Editing a minibinder against a bacterial DUF177 protein

The target was a bacterial DUF177 domain-containing protein, and the sequence used may represent just one domain of it. The binding site combined helices and loops, with hydrophobic side chains set among many acidic ones.

Target sequence: MAEASAKALLALDDLAEGHNDVTVELSAEELELEDEFFVFRSMVTAAVAVRRSMDNFNLDGVVRCQISGDCYRCLKPAQQDVEARFRLLVQRRQASPEELESAEEDGYIEIVDPGMRQLDLREYIREAVILDLPVRIPTPDTEGRCPQCGEDLAGEVASGEEKAVDPRWAALGKIEFSQTEEST

The starting design was a helical minibinder of 64 residues: SSEIREMLVEALEILEGVPGSFQLRDKIEQYLEAVDAGERVDARLVYWKLELAKKYRRLAERVQ

Structure prediction before any mutation:
């Protein structure tokens, strides 16, 4: 694993109580996101809202980048905007092994050493992008058409997703049921 | 022949019963549908999803 980039380090003690806005910009290479199908056309930019209460940090990140590849319908060059999100609660505190084992039931909580001064955001940004990367580009518009060329994509498999909550976010109280939980 | 398909199925099996895994499972199912339709799917993206599935399972097991 490469050394942490200074620009991806969140200085926890420099955050004010209450609301903070932090922006991080990294290349796909710095995030180990190089891929055969999609070429990253832009830096990966994370806008992270941090709400601090003493040693508790509530992070809400929106990660944006642009990829390019071939349109899955017509094979002409296409571009796709990626907008991914991550949310987590970071707690600087001592925790017993028992507390560590139980902390994540309702979402992603990161308990870190009481002396930690910097949090590396790369893994959270990378995982958010990985989760959101499409199997195909471009995503059809609301009429089932390619937003770039106008071709009808309705005969292709299209998926409505993006309403599910990553388990890392469940502790924030915005959980949608998984299909498994509704069980058949 | 279809190592990619096997990895996608493995990822879904790993995620069985894991709370909050809906979005990841939905994405994996999209890849599986593409493979079953004969489309090329990037093995690296599949591997990343499998690794993420293992992480979700590990996190869920820490609360047991």
């Amino acid at each position: 694993m490469a050394e942490a980039s200074a620009k991806a380090l969140l200085a926890l003690d420099d955050l004010a109580e209450g609301h903070n806005d932090v922006t991080v910009e990294l290349s796909a290479e710095e995030l180990e996101l190089e891929d055969e199908f999609f070429v990253f056309r832009s830096m990966v930019t994370a806008a992270v809202a941090v709400r601090r209460s003493m040693d508790n940090f509530n992070l809400d990140g929106v990660v944006r980048c642009q990829i390019s590849g071939d349109c899955y319908r017509c094979l002409k060059p296409a571009q796709q905007d990626v907008e991914a999100r991550f949310r987590l609660l970071v707690q600087r505190r001592q925790a017993s092994p028992e507390e560590l084992e139980s902390a994540e039931e309702d979402g992603y909580i990161e308990i870190v050493d009481p002396g930690m001064r910097q949090l590396d955001l790369r893994e959270y940004i990378r995982e958010a992008v990985i989760l959101d990367l499409p199997v195909r580009i471009p995503t059809p518009d609301t009429e089932g058409r390619c937003p770039q060329c106008g071709e009808d994509l309705a005969g292709e498999v299209a998926s409505g997703e993006e309403k599910a909550v990553d388990p890392r976010w469940a502790a924030l109280g915005k959980i949608e049921f998984s299909q498994t939980e509704e069980s058949t | 022949s279809s190592e990619i398909r096997e990895m996608l199925v493995e990822a879904l099996e790993i995620l069985e019963g894991v709370p909050g895994s809906f979005q990841l499972r939905d994405k994996i199912e999209q890849y599986l549908e593409a493979v079953d339709a004969g489309e090329r799917v990037d093995a690296r993206l599949v591997y990343w999803k499998l690794e993420l599935a293992k992480k979700y399972r590990r996190l869920a097991e820490r609360v047991q």

All the structures and binding effects described here were computed, and none was measured.

In the starting model, the binder's third helix lay against target Glu127 and Ile130 and reached as far as Glu104. Its second helix met target Leu131 and Val135, and the loop between these helices sat beside the target loop carrying Asp35, Glu36 and Phe37. Each trial made one edit to the best design so far, the incumbent.

Trial 1 was W48F, in the third helix, where the tryptophan rested against target Leu33 and Ile130. According to the prediction, it made the binder worse at holding the target. The variant could not be placed reliably, which suggested that the smaller ring did not fill the space the indole had occupied.

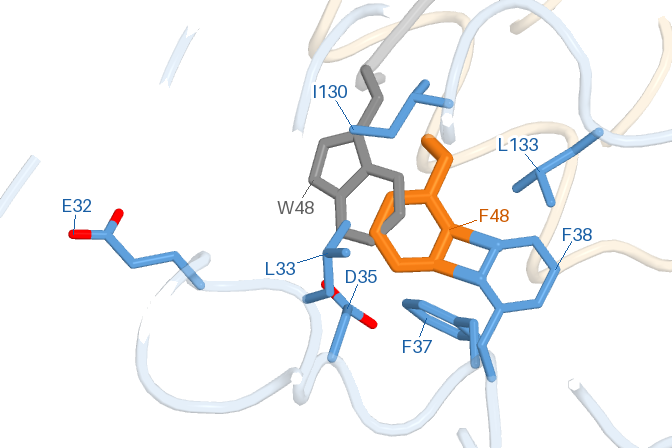
W48F, with the old side chain in gray, the new one in orange, and target residues including Leu33, Phe38 and Ile130 in blue. Dashes in these pictures mark polar contacts in a single prediction; the text counts only contacts that most of the models share.

Trial 2, R40V, replaced a loop arginine that lay against target Phe37. The binder was expected to bind less tightly as a result. No dependable pose emerged; a short, branched valine may have been unable to cover the ring as the arginine's long stem had.

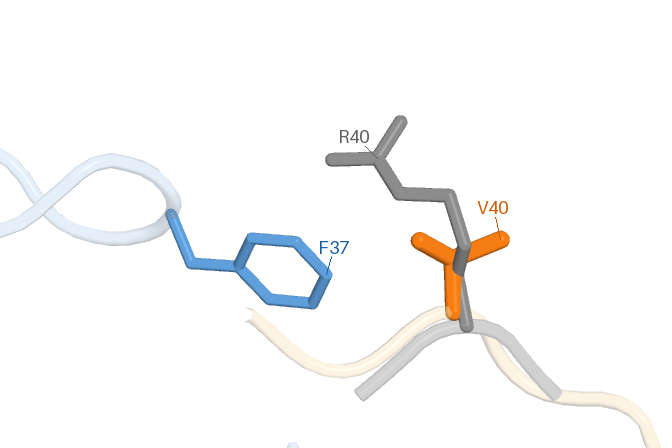
R40V beside target Phe37.

Trial 3 was K55R, at a third-helix lysine that leaned on target Glu127 and formed a salt bridge with it. The modelled association was disfavored relative to the incumbent. The binding mode became uncertain even though the charge was kept, so the shape of the charged group probably mattered too.

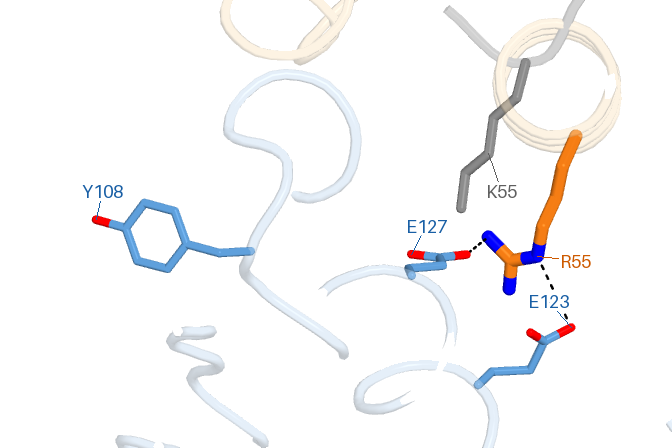
K55R with target Tyr108, Glu123 and Glu127.

In trial 4, L59G removed a third-helix side chain that only grazed target Glu104. The prediction was for a poorer hold on the target. The complex was no longer well defined, and with so little contact to lose, glycine's tendency to destabilize helices was the likelier cause.

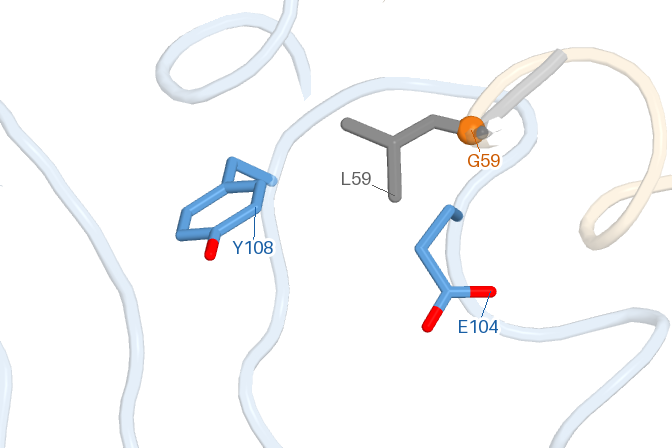
L59G near target Glu104 and Tyr108.

Trial 5, D42K, reversed a charge in the binder's loop. The aspartate sat close to the like charges of target Asp35 and Glu36, hydrogen-bonded to the backbone of Glu36 and Phe37, and touched Phe37. The edit was predicted to loosen binding. No trustworthy pose was found; perhaps lysine, despite its complementary charge, was too long for a position so near the target's backbone.

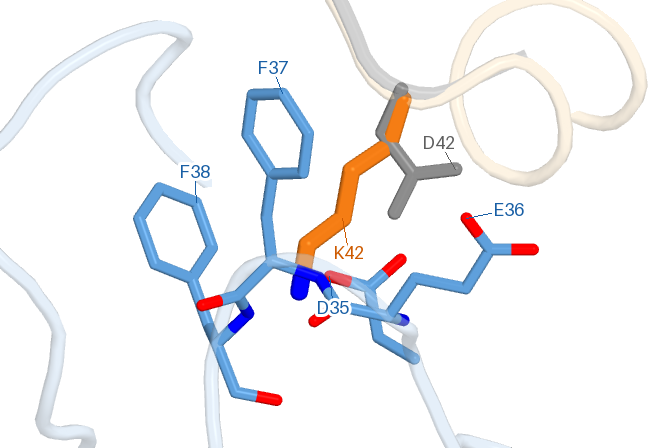
D42K beside target Asp35, Glu36, Phe37 and Phe38.

Trial 6 was L59K, again at the leucine that skimmed target Glu104. The computed association was on par with the incumbent, which stayed in place. The binder shifted, with its lysine just brushing target Glu110, its Arg40 leaving target Phe37 and its Arg62 losing a salt bridge to target Glu104. Lysine suits a helix far better than glycine does, which may explain why it was tolerated.

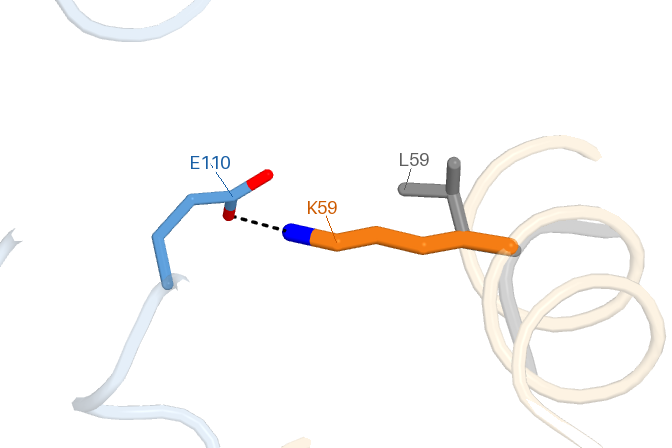
L59K near target Glu110.

Trial 7, R40D, put an acid in place of the arginine lying on target Phe37. By the prediction, the binder held the target less well. Its position was unresolved, but aspartate, like valine, lacked arginine's reach and positive charge, and the acidic surroundings may also have repelled it.

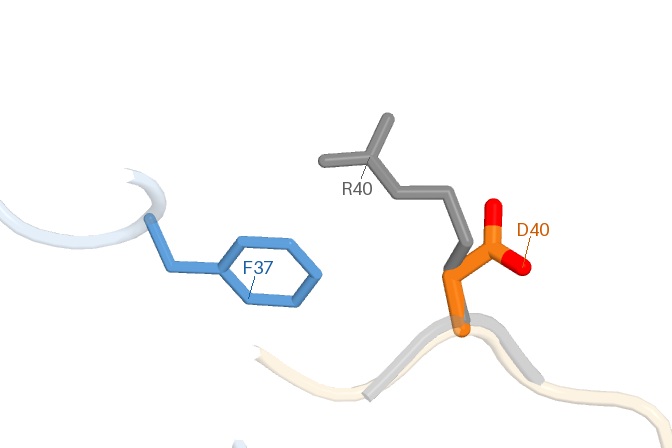
R40D beside target Phe37.

Trial 8 was K55N, at the lysine paired with target Glu127. Binding was expected to be less tight. The model settled on no clear arrangement, plausibly because a short, neutral amide could not replace the salt bridge.

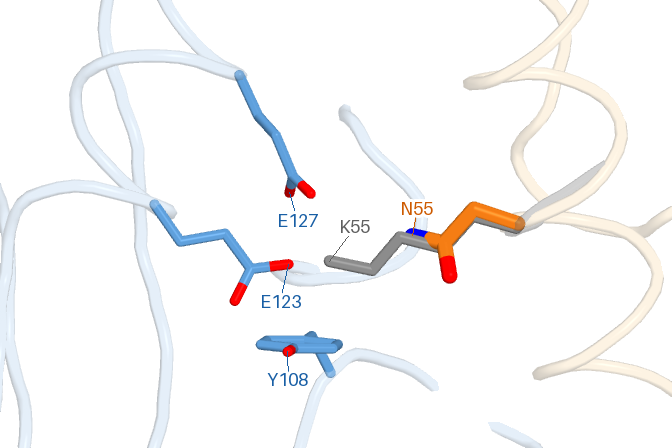
K55N with target Tyr108, Glu123 and Glu127.

Trial 9, E39Y, changed a loop glutamate that lay along target Arg136 and made a salt bridge to it. The predicted association was less favorable than the incumbent's. There was no reliable pose to inspect, although loss of the charge pair was the simplest explanation.

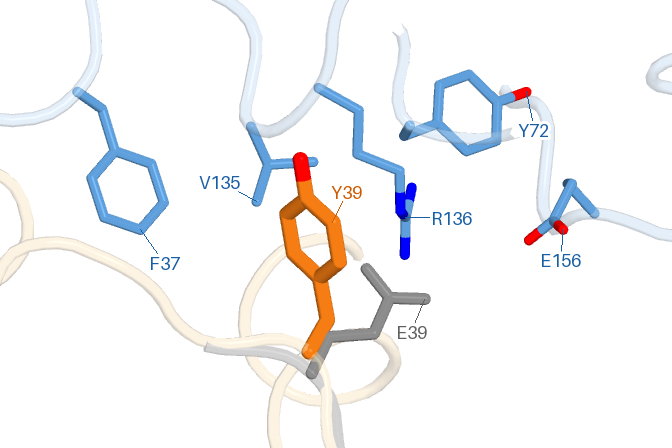
E39Y among target residues including Phe37, Val135 and Arg136.

Trial 10 was V63P, at the end of the third helix, where valine touched target Glu104 and Glu105. The prediction made the binder no better or worse at holding the target, and the starting design remained the incumbent. The proline had no lasting contact. In the shifted pose, binder Leu45 gained target Leu133, while binder Gln23 and Lys55 lost their packing and Arg62 its salt bridge. A proline so near the terminus presumably disturbed little of the helix.

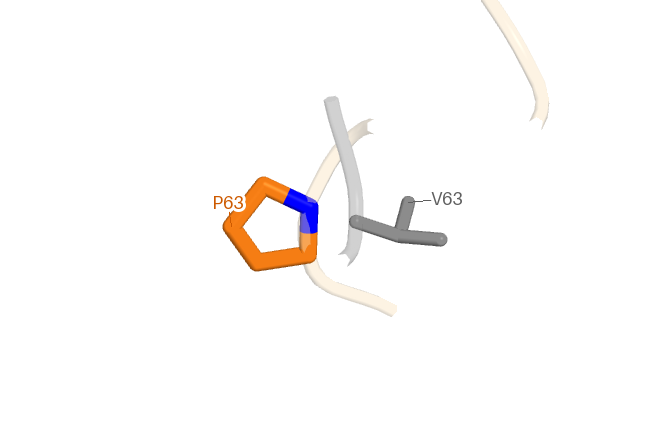
V63P, with no target residue close enough to be drawn.

Trial 11, D42S, replaced the aspartate that bonded to the target's backbone beside the acidic Asp35 and Glu36. The binder was predicted to bind more tightly, and this design became the incumbent. Serine stayed against target Phe37 and hydrogen-bonded to Asp35. As the pose moved, binder Tyr31 gained packing and a backbone hydrogen bond with target Pro134, while binder Arg62 and Val63 let go of target Glu104. Given the result with lysine, the benefit seemed to lie in removing the repulsion while keeping a small hydrogen-bonding side chain.

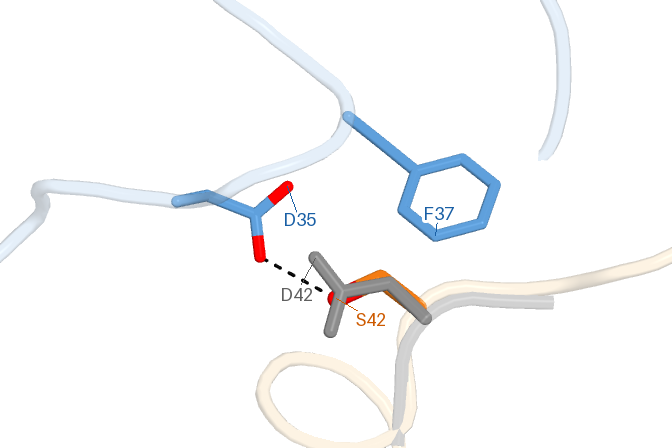
D42S with target Asp35 and Phe37.

Trial 12 added V41L, at a loop valine in only light contact with target Phe37 and Val135. The modelled association was disfavored relative to the incumbent, and the edit was dropped. Leucine did settle against target Val135, but the binder moved and its Tyr31 no longer rested on target Pro134. The extra bulk may have displaced a more useful contact.

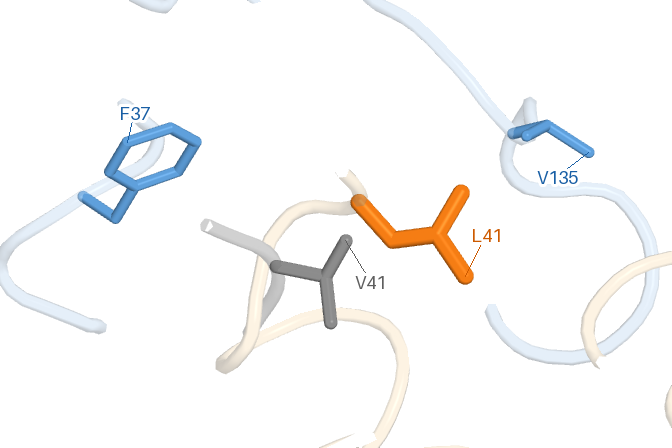
V41L with target Phe37 and Val135.

Trial 13 was Q23R, in the second helix, where glutamine lay against target Leu131. According to the prediction, the binder held the target better, so Q23R joined D42S in the incumbent. With some movement of the pose, arginine kept the Leu131 contact and formed a salt bridge with target Asp132. It probably suited this spot by offering an aliphatic stem to the leucine and a positive tip to the acid next door.

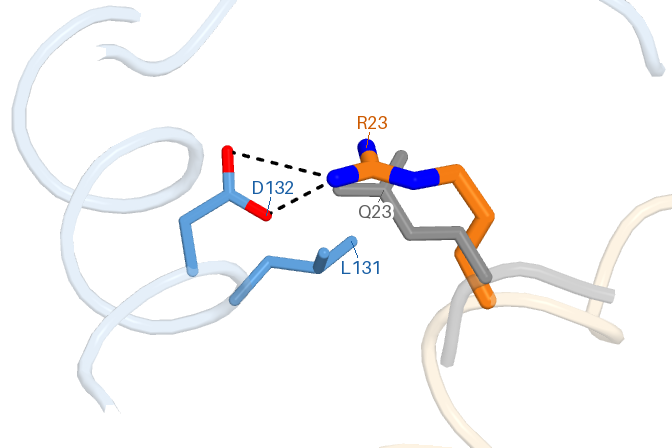
Q23R with target Leu131 and Asp132.

Trial 14, L52Q, changed a third-helix leucine nestled against target Glu127 and Leu131. Predicted binding was far weaker, and the leucine was retained. The variant had no well-defined placement, consistent with a polar amide being costly to bury against this part of the target helix.

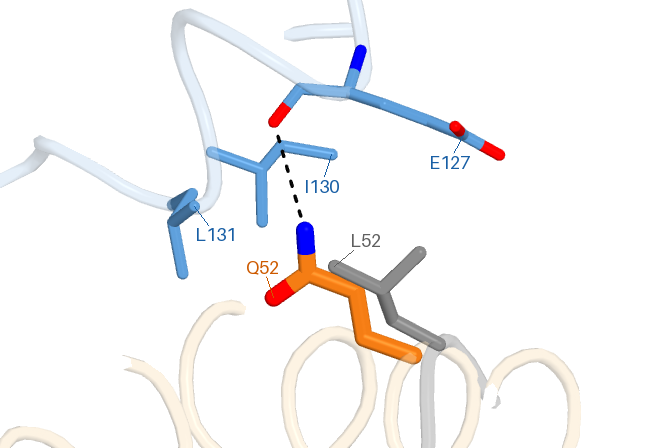
L52Q with target Glu127, Ile130 and Leu131.

Trial 15 was Q30L, at a second-helix glutamine that just reached target Val135. The computed association matched the incumbent's, and the edit was not kept. Leucine made only glancing contact with target Val135 and Arg168, apparently too little for its hydrophobicity to count.

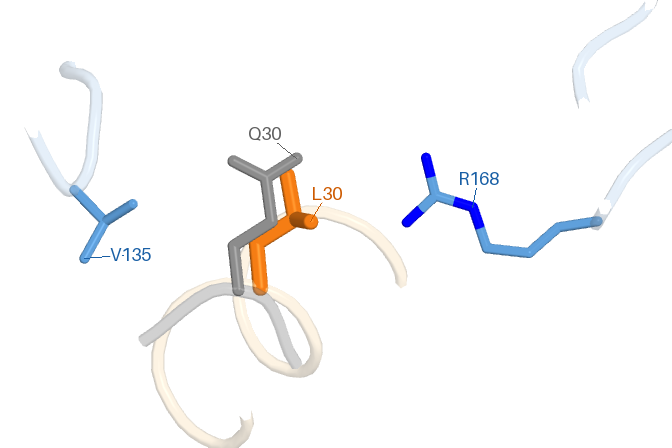
Q30L near target Val135 and Arg168.

Trial 16, L45Q, replaced a leucine early in the third helix, which in the incumbent lay against target Phe38 and Leu133. The prediction made the binder far better at holding the target, and the edit was carried forward. Glutamine kept the same neighbors, but the pose changed. Binder Arg40 gained a salt bridge to target Asp70, and binder Arg44 and Trp48 came against target Asp35 and Glu34, respectively. Meanwhile binder Tyr31 lost its hold on target Pro134, and binder Lys49 its hydrogen bond to the backbone of target Leu133. The glutamine's own contacts did not explain the gain, which may have come from this reseating.

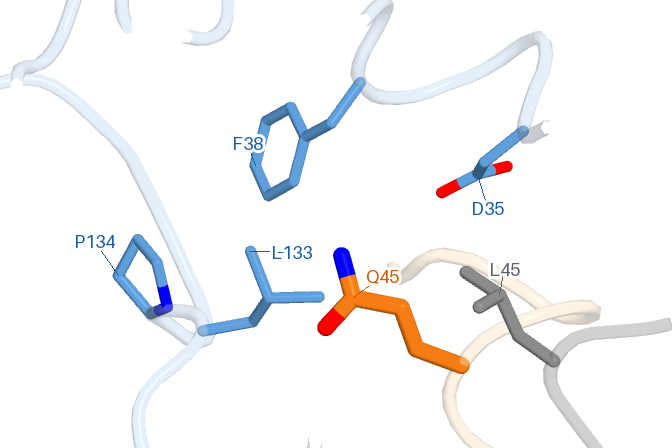
L45Q with target Asp35, Phe38, Leu133 and Pro134.

Trial 17 was I4H, in the first helix, where isoleucine had no persistent contact with the target. The binder was expected to bind about as tightly as before, and the incumbent stood. Histidine made no lasting contact either, which likely explained the indifference, although binder Tyr31 regained its hydrogen bond to the backbone of target Pro134.

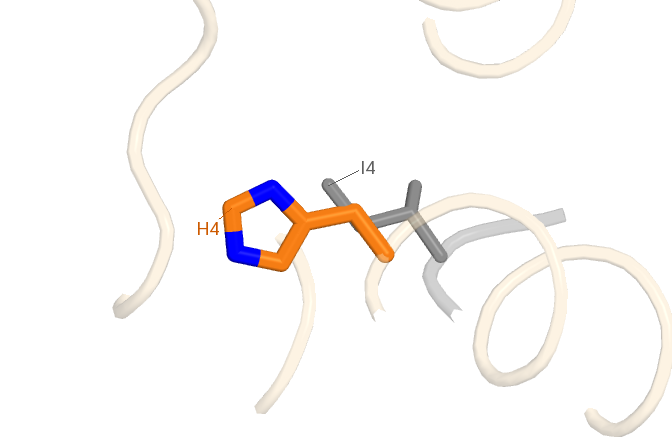
I4H, with no target residue near enough to be shown.

The best design overall carried Q23R, D42S and L45Q. It was predicted to bind far better than the starting design, and its interface was modelled with confidence.

Final sequence: SSEIREMLVEALEILEGVPGSFRLRDKIEQYLEAVDAGERVSARQVYWKLELAKKYRRLAERVQ

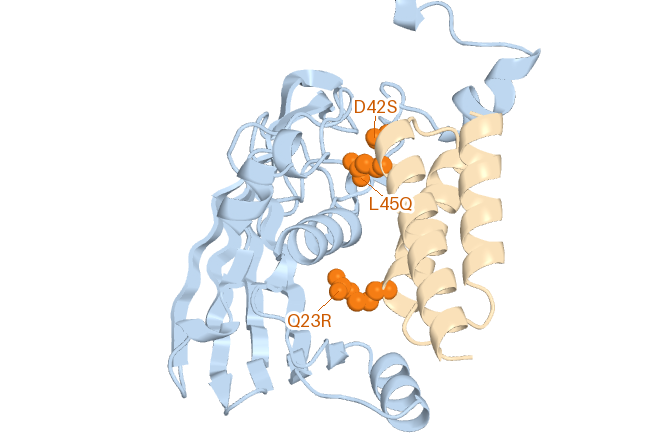
The whole final complex, with the target in pale blue, the binder in pale orange and the side chains that differ from the start as orange spheres.

Taken together, the predictions favored a hydrophobic center, with binder Trp48 spanning target Leu33, Ile130 and Leu133, and binder Leu52 against target Glu127 and Leu131. Binder Leu24 and Tyr31 added packing on target Leu131 and Val135, though neither was edited. Around that center they favored matched charges: binder Arg23 for target Asp132, Arg40 for target Asp70, Lys55 for target Glu123 and Glu127, and Glu39 for target Arg136. Facing the target's loops, they preferred neutral polar side chains, namely a small serine at binder position 42 and glutamine at 45.

The changes to avoid, by the same predictions, were a smaller ring at binder position 48, a polar amide at 52, short side chains at 40, extra bulk at 41, aspartate or lysine at 42, loss of the acid at 39 and glycine at 59. Even arginine did not stand in for binder Lys55. The edits at peripheral positions 4, 30 and 63 made little difference. Above all, the predicted preference depended on location, since the same leucine-to-glutamine edit was strongly disfavored against the target's helix and strongly favored beside its loops.